# Reading a minibinder's interface with NusB, swap by swap

The target was the transcription antitermination protein NusB from Rhodospirillales.

Target sequence: MSESDKSARHGRGKTVARRLARLAAAQALYEIEVASASPHEVVPSFVSRGFSGIVDDAESRPVDALFFEKLVLGTVGDTPTIDPMLTNALEPEFKLGRLEVLLRAILRLGAYELLSFGDVPAKVVITEYVELGRDFFSGREPALVNAVLDRLARLLREGEIADRTD

Starting minibinder: GREEREERVRSFIRSIVRAVGKFGGLSEEEKRELFSRLESAVFDPSLPDREILRRMVAAAREYVSDPDEMALLEFILKMQLIVMMRILA

In silico complex, binder last:
Amino acid sequence: MSESDKSARHGRGKTVARRLARLAAAQALYEIEVASASPHEVVPSFVSRGFSGIVDDAESRPVDALFFEKLVLGTVGDTPTIDPMLTNALEPEFKLGRLEVLLRAILRLGAYELLSFGDVPAKVVITEYVELGRDFFSGREPALVNAVLDRLARLLREGEIADRTD
Amino acid sequence: GREEREERVRSFIRSIVRAVGKFGGLSEEEKRELFSRLESAVFDPSLPDREILRRMVAAAREYVSDPDEMALLEFILKMQLIVMMRILA
């Protein structure tokens, strides 16, 4: 196996581990809101379960647990900053508080990652959360996620989002 | 009403079929067959949530062989079931 092949497989593993962390973070935020649960109880619960599934599934997957923790705790902690930004980026006919719970969680996570993880390119952040939207919704929700996060990125990552054709 | 909630759940089932198709490469006929299988399980009142999830995962494994893709899909399926069962409750 060449050095290039080893590097590609290592990079793919980290990409999957971060994607799993984002998925788990969306689930955690959903549970926090729906059950009025403490993030400081929910986060350790996910970690102690090894992020295992419900069914026949004793396997744990290599979730980036540190990234997961930062996403959940950071998003909850920064909600007073994030929610006004999301409200301003939404079209007038949408109210943040009336969105489906999971859609709101996706938007909050995306906004938080754009705000707080400057080392992740904005295009990557937007793509990841739009794909989360596509994974969960069959309607216009992914397009809404794209529009809102693109608008936020233009404000937060100005030099990075300059006119692109791709 | 009940009809509105059930249509929301069918919308989630459609997104499951799309997710499996994304990773597994399903034909349009296979997508329709998968939708029917999942719909029958989700709306069967005799099935506990754990059994519904098991059937969803087993169905996905028929099409998705890449373990990393299946890992992502398992998280998606679990979360979608949680949301669907809350809608139907």

Every structure and effect described here was predicted by a model, and none has been checked by experiment.

## Along the binder's fourth helix

The first mutant, D68G, removed a binder aspartate that rested against the target's V16. This variant was predicted to be a weaker binder than the starting sequence, which remained the working design. The model could not place it on NusB with confidence. Glycine may have cost both the side-chain contact and some stability in the helix.

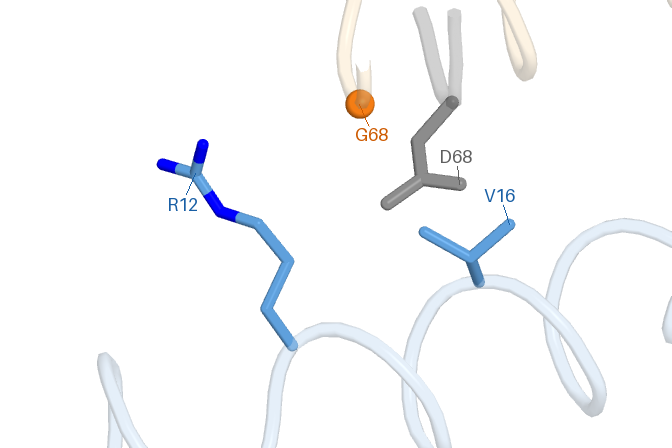
D68G near the target's R12 and V16, with the old side chain in gray, the new residue in orange and target residues in blue. Here and below, any dashes link polar atoms that lie close in one sampled model; the description keeps to bonds found in a majority of the models.

I76H replaced a binder isoleucine that lay against the target's L23 and D135. The mutation severely compromised predicted affinity, and no reliable bound arrangement emerged. A flat, polar histidine ring was probably a poor substitute for a branched hydrocarbon beside the target's leucine.

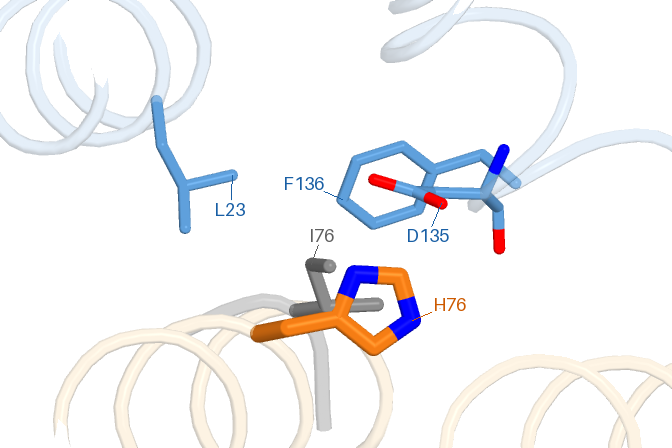
I76H with the target's L23, D135 and F136.

M79L changed a binder methionine that reached among the target's Q27, Y30, L102 and F136. For the binder carrying it, the modelled association was favored over that of the working design, and the swap was kept.

Leucine held on to Q27, L102 and F136 but gave up Y30. Elsewhere, the binder's I76 gained contact with the target's F136, while its K78 lost contact with the target's I54. Leucine is less flexible than methionine, so it may have filled this largely hydrophobic site with less freedom to lose on binding.

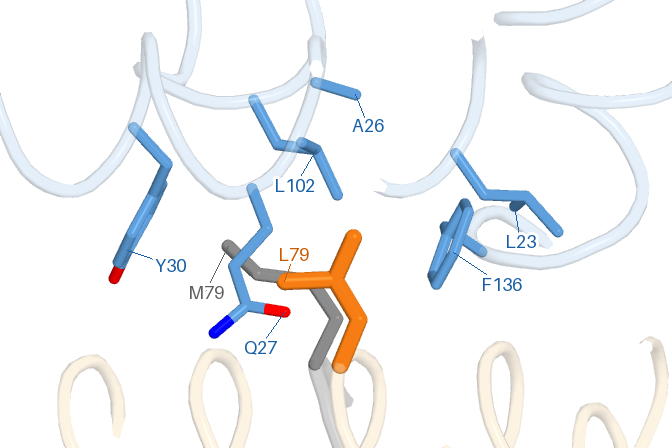
M79L among the target's Q27, Y30, L102 and F136.

In the updated working design, the binder's D68 touched the target's V16 and formed a salt bridge with the target's R12. D68W put a tryptophan there. In the model, this variant looked like a much worse binder than the working design. Its position on the target was uncertain, but the swap removed the charge needed for the salt bridge and may have crowded the site.

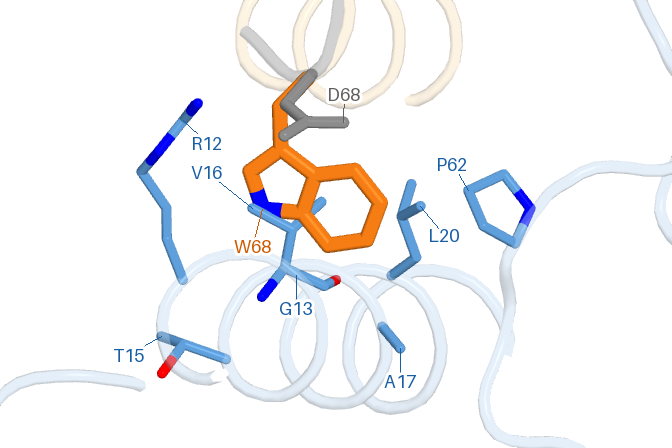
D68W laid onto the earlier design's pose, near the target's R12, V16 and L20.

The binder's L72 nestled against the target's V16, R19 and L20, and L72H exchanged it for histidine. Per the model, the swap probably impaired recognition of the target to a large degree. There was no dependable complex to inspect. Valine, leucine and the hydrocarbon stem of arginine make a greasy surface, which likely suited leucine better than a polar ring.

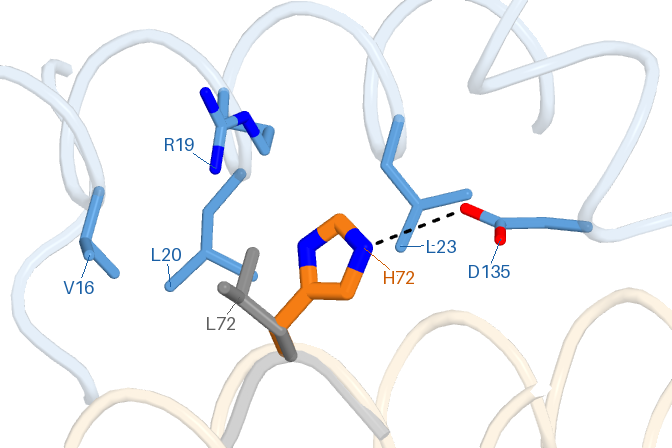
L72H beside the target's V16, R19, L20 and L23.

## The first helix and the target's backbone

R18E reversed the charge of an arginine on the binder's first helix that made hydrogen bonds to the backbone of the target's R134 and F137. The variant was computed to be a far weaker binder than the working design, and it could not be positioned reliably. Glutamate cannot donate hydrogen bonds to backbone carbonyls, and its negative charge may also have been repelled by the target's nearby D135.

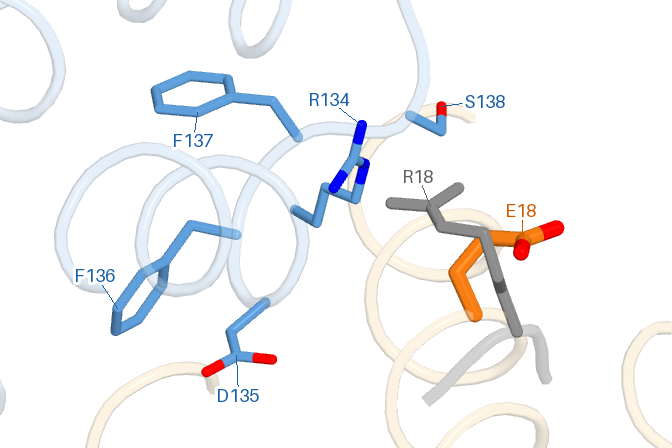
R18E with the target's stretch from R134 to S138.

## The flanks and center of the fourth helix

The binder's A71 only grazed the target's L20, and A71Y put a much larger side chain in its place. The mutation compromised predicted affinity and was not kept.

The tyrosine leaned on the target's L20 and R61 and made a hydrogen bond to the backbone of its F51. However, the binder's D66 and D68 both lost their salt bridges to the target's R12. Making room for the ring may have shifted this end of the helix, at a cost greater than the new contacts repaid.

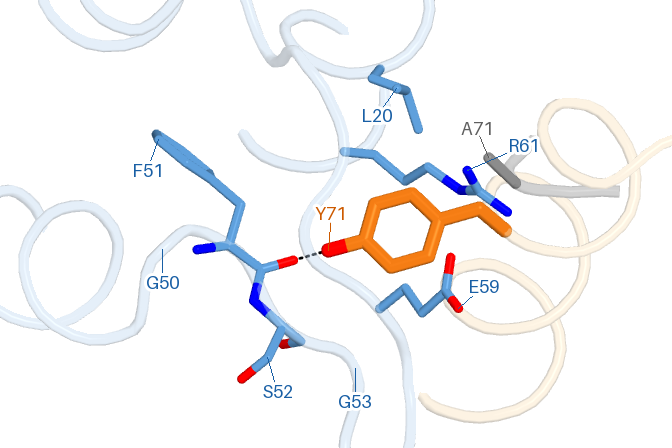
A71Y with the target's L20, F51 and R61.

At the other end of the helix, R86F replaced a binder arginine that lay along the target's Y30 and V34. For this mutant, the computed association was strongly disfavored relative to the working design, with no trustworthy binding geometry. Phenylalanine might seem a natural partner for tyrosine and valine, so the old contacts alone did not explain the result.

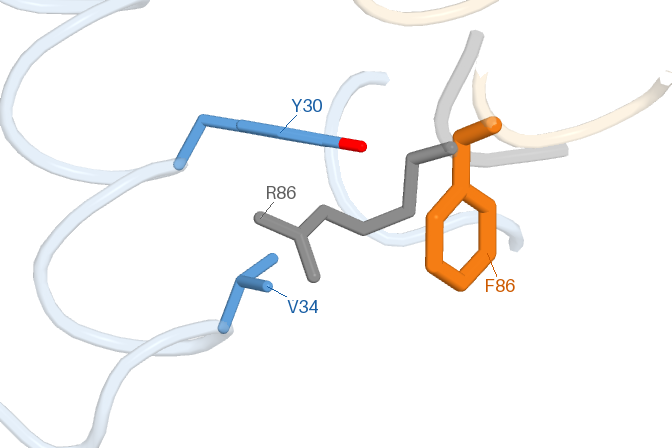
R86F superimposed on the earlier design's pose, beside the target's Y30 and V34.

L72E put an acid in place of the binder leucine that met the target's V16, R19 and L20. In the prediction, it looked like a far worse binder than the working design, and its placement was unresolved. Any attraction to R19 apparently could not offset setting a charge against hydrophobic neighbors. As with histidine, the result pointed to a need for a nonpolar side chain.

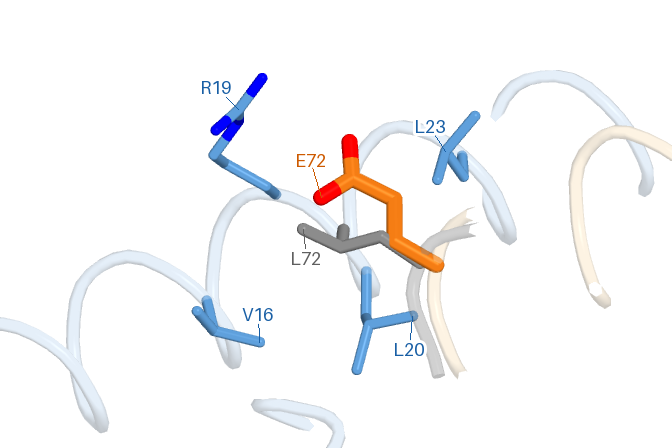
L72E laid onto the earlier design's pose, with the target's V16, R19, L20 and L23.

R86M offered the target's Y30 and V34 a flexible, uncharged methionine instead of the binder's arginine. Per the model, this probably weakened recognition of the target severely, and no convincing complex formed. Since neither a ring nor a flexible hydrophobic chain stood in for arginine, its charge or its reach may have mattered in a way the contacts did not show.

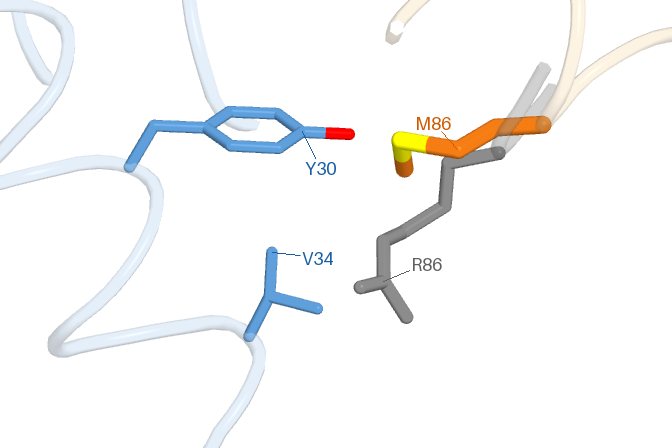
R86M overlaid on the earlier design's pose, next to the target's Y30 and V34.

The binder's F75 pressed against the target's L20, L23 and A24, and F75R turned it into arginine. This variant was expected to be a much weaker binder than the working design. The model did not settle on where it sat. The swap likely forced a charge into a hydrophobic patch that the aromatic ring had covered well.

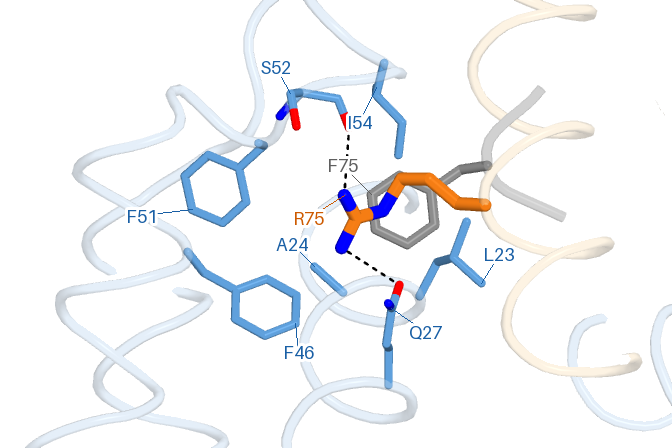
F75R among the target's L23, A24, Q27 and F51.

A71W returned to the binder alanine that brushed the target's L20, this time with tryptophan. The mutation sharply compromised modelled affinity and left the bound structure in doubt. Taken with the tyrosine mutant, it suggested that this position could not take a large ring without disturbing its neighbors.

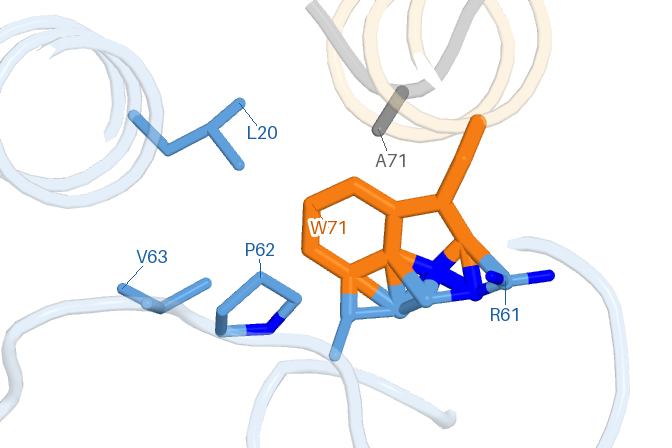
A71W near the target's L20, R61, P62 and V63.

## Around the target's F136 and F137

On the binder's first helix, S15 made only glancing contact with the target's D135, F136, F137 and S138. S15A removed its hydroxyl group. For the binder carrying this swap, the predicted association was strongly favored over that of the working design, and S15A was carried forward alongside M79L.

The alanine sat snugly against the target's F136 and F137, and the binder's F12 gained contact with F136. Losing a polar group that had no evident hydrogen-bond partner on the target may have let the helix settle closer. Alanine also favors helices more than serine does, which could have helped.

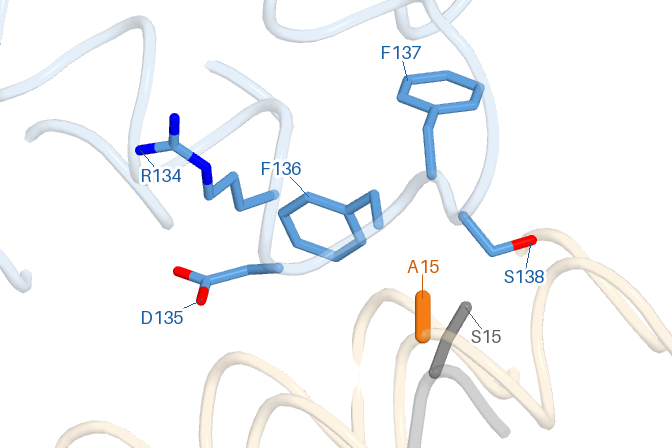
S15A facing the target's D135, F136, F137 and S138.

About a turn away, F12R replaced the binder phenylalanine that now touched the target's F136 and F137. In the model, the variant looked like a much better binder than the working design, and it took over that role.

The binder's new arginine formed a salt bridge with the target's E100, made a hydrogen bond to the backbone of F136 and still rested on F137. The binder's Q80 also gained a hydrogen bond to the F136 backbone. Arginine probably suited this spot because its stem preserved some packing while its tip found polar partners, which the hydrophobic patch at binder position 75 had apparently not offered.

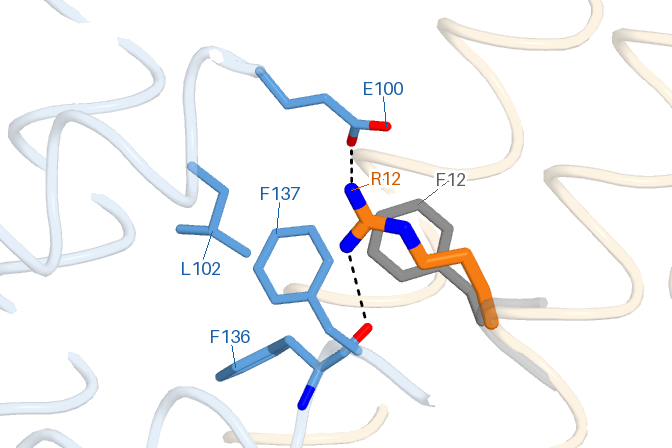
F12R with the target's E100, L102, F136 and F137.

Q80V shortened that fourth-helix glutamine, which both touched the target's F136 and bonded to its backbone. Per the model, the swap probably impaired recognition of the target badly, so it was dropped. Valine still contacted F136, but the hydrogen bond was gone. That loss was the likeliest cause, perhaps compounded by valine's weaker tendency to form helices.

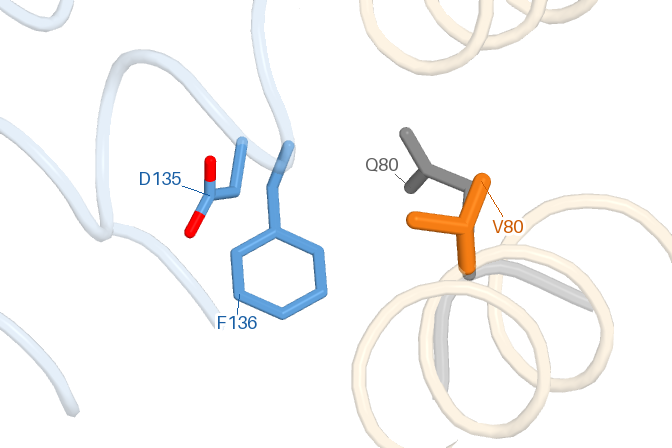
Q80V beside the target's D135 and F136.

R18Q put a neutral amide in place of the binder arginine that bonded to the backbone of the target's R134 and F137. In predicted binding, the variant was essentially no different from the working design, and arginine stayed. Glutamine retained the bond to R134 but not the one to F137. Set beside R18E, which was tried in an earlier design, this suggested that positive charge was dispensable here while an acid was unwelcome.

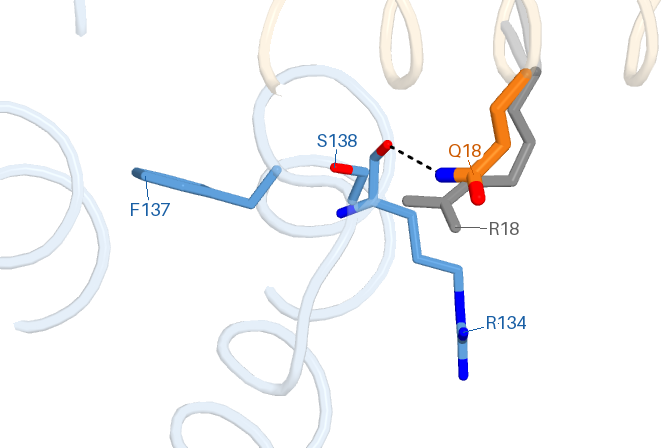
R18Q with the target's R134, F137 and S138.

## The loops at the rim

V57I slightly enlarged a valine on the binder's third helix that scarcely reached the target's V55. For this mutant, the modelled association was on par with that of the working design, and the swap was not adopted. Isoleucine made contact with the target's I54. That residue lay in a loop, which may have been too mobile to reward a little extra packing.

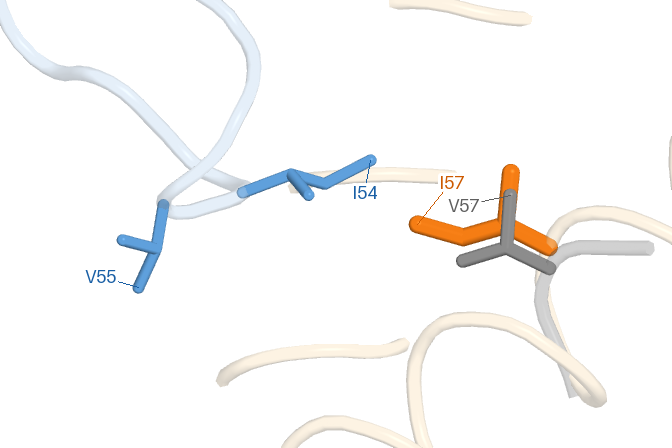
V57I near the target's I54 and V55.

On the binder's first helix, R14 only skimmed the target's S138, and R14L made it a leucine. In the prediction, the variant looked like neither a better nor a worse binder than the working design, which stayed as it was. Leucine settled against S138, while the binder's R18 traded its hydrogen bonds to the backbone of the target's R134 and F137 for one to the backbone of S138. The gains and losses may simply have cancelled.

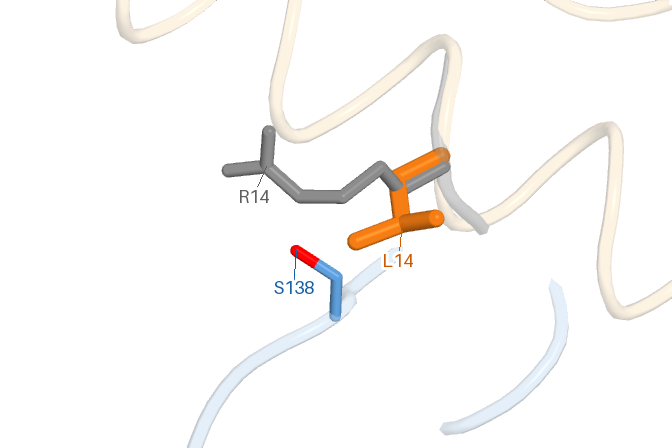
R14L next to the target's S138.

## What NusB wants from a binder

The best design overall was M79L+S15A+F12R. It was predicted to bind far better than the starting sequence, and its interface was modelled with confidence.

Final sequence: GREEREERVRSRIRAIVRAVGKFGGLSEEEKRELFSRLESAVFDPSLPDREILRRMVAAAREYVSDPDEMALLEFILKLQLIVMMRILA

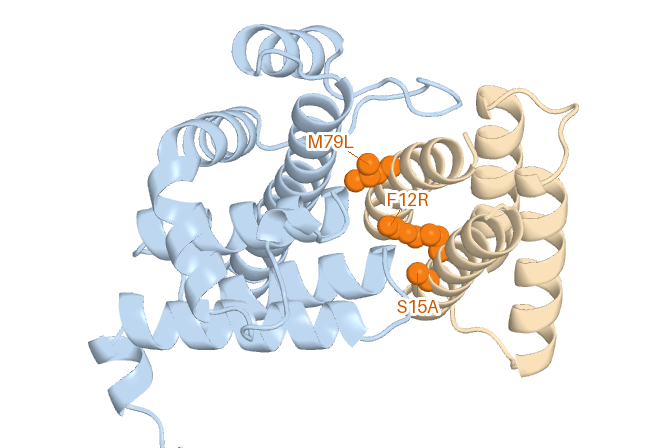
The whole final complex, with the target in pale blue, the binder in pale orange and the side chains changed by M79L+S15A+F12R as orange spheres.

The predictions favored a hydrophobic stripe along the binder's fourth helix. L72, F75 and I76 covered the target's surface around L20 and L23, and leucine did better than methionine at position 79, beside the target's L102 and F136. At the ends of the stripe, aspartate was preferred to glycine or tryptophan at binder position 68, and arginine to phenylalanine or methionine at 86.

Around the target's F136 and F137, they favored close packing combined with well-placed polar groups. That meant a small alanine at binder position 15, an arginine at 12 to reach the target's E100, and a glutamine at 80 to bond to the target's backbone. At binder position 18, either arginine or glutamine served as a hydrogen-bond donor.

The predictions argued against polar or charged side chains at binder positions 72, 75 and 76, large rings at 71, an acid at 18 and valine at 80. Extra hydrophobic contact with the target's loops, from binder position 14 or 57, brought no predicted gain.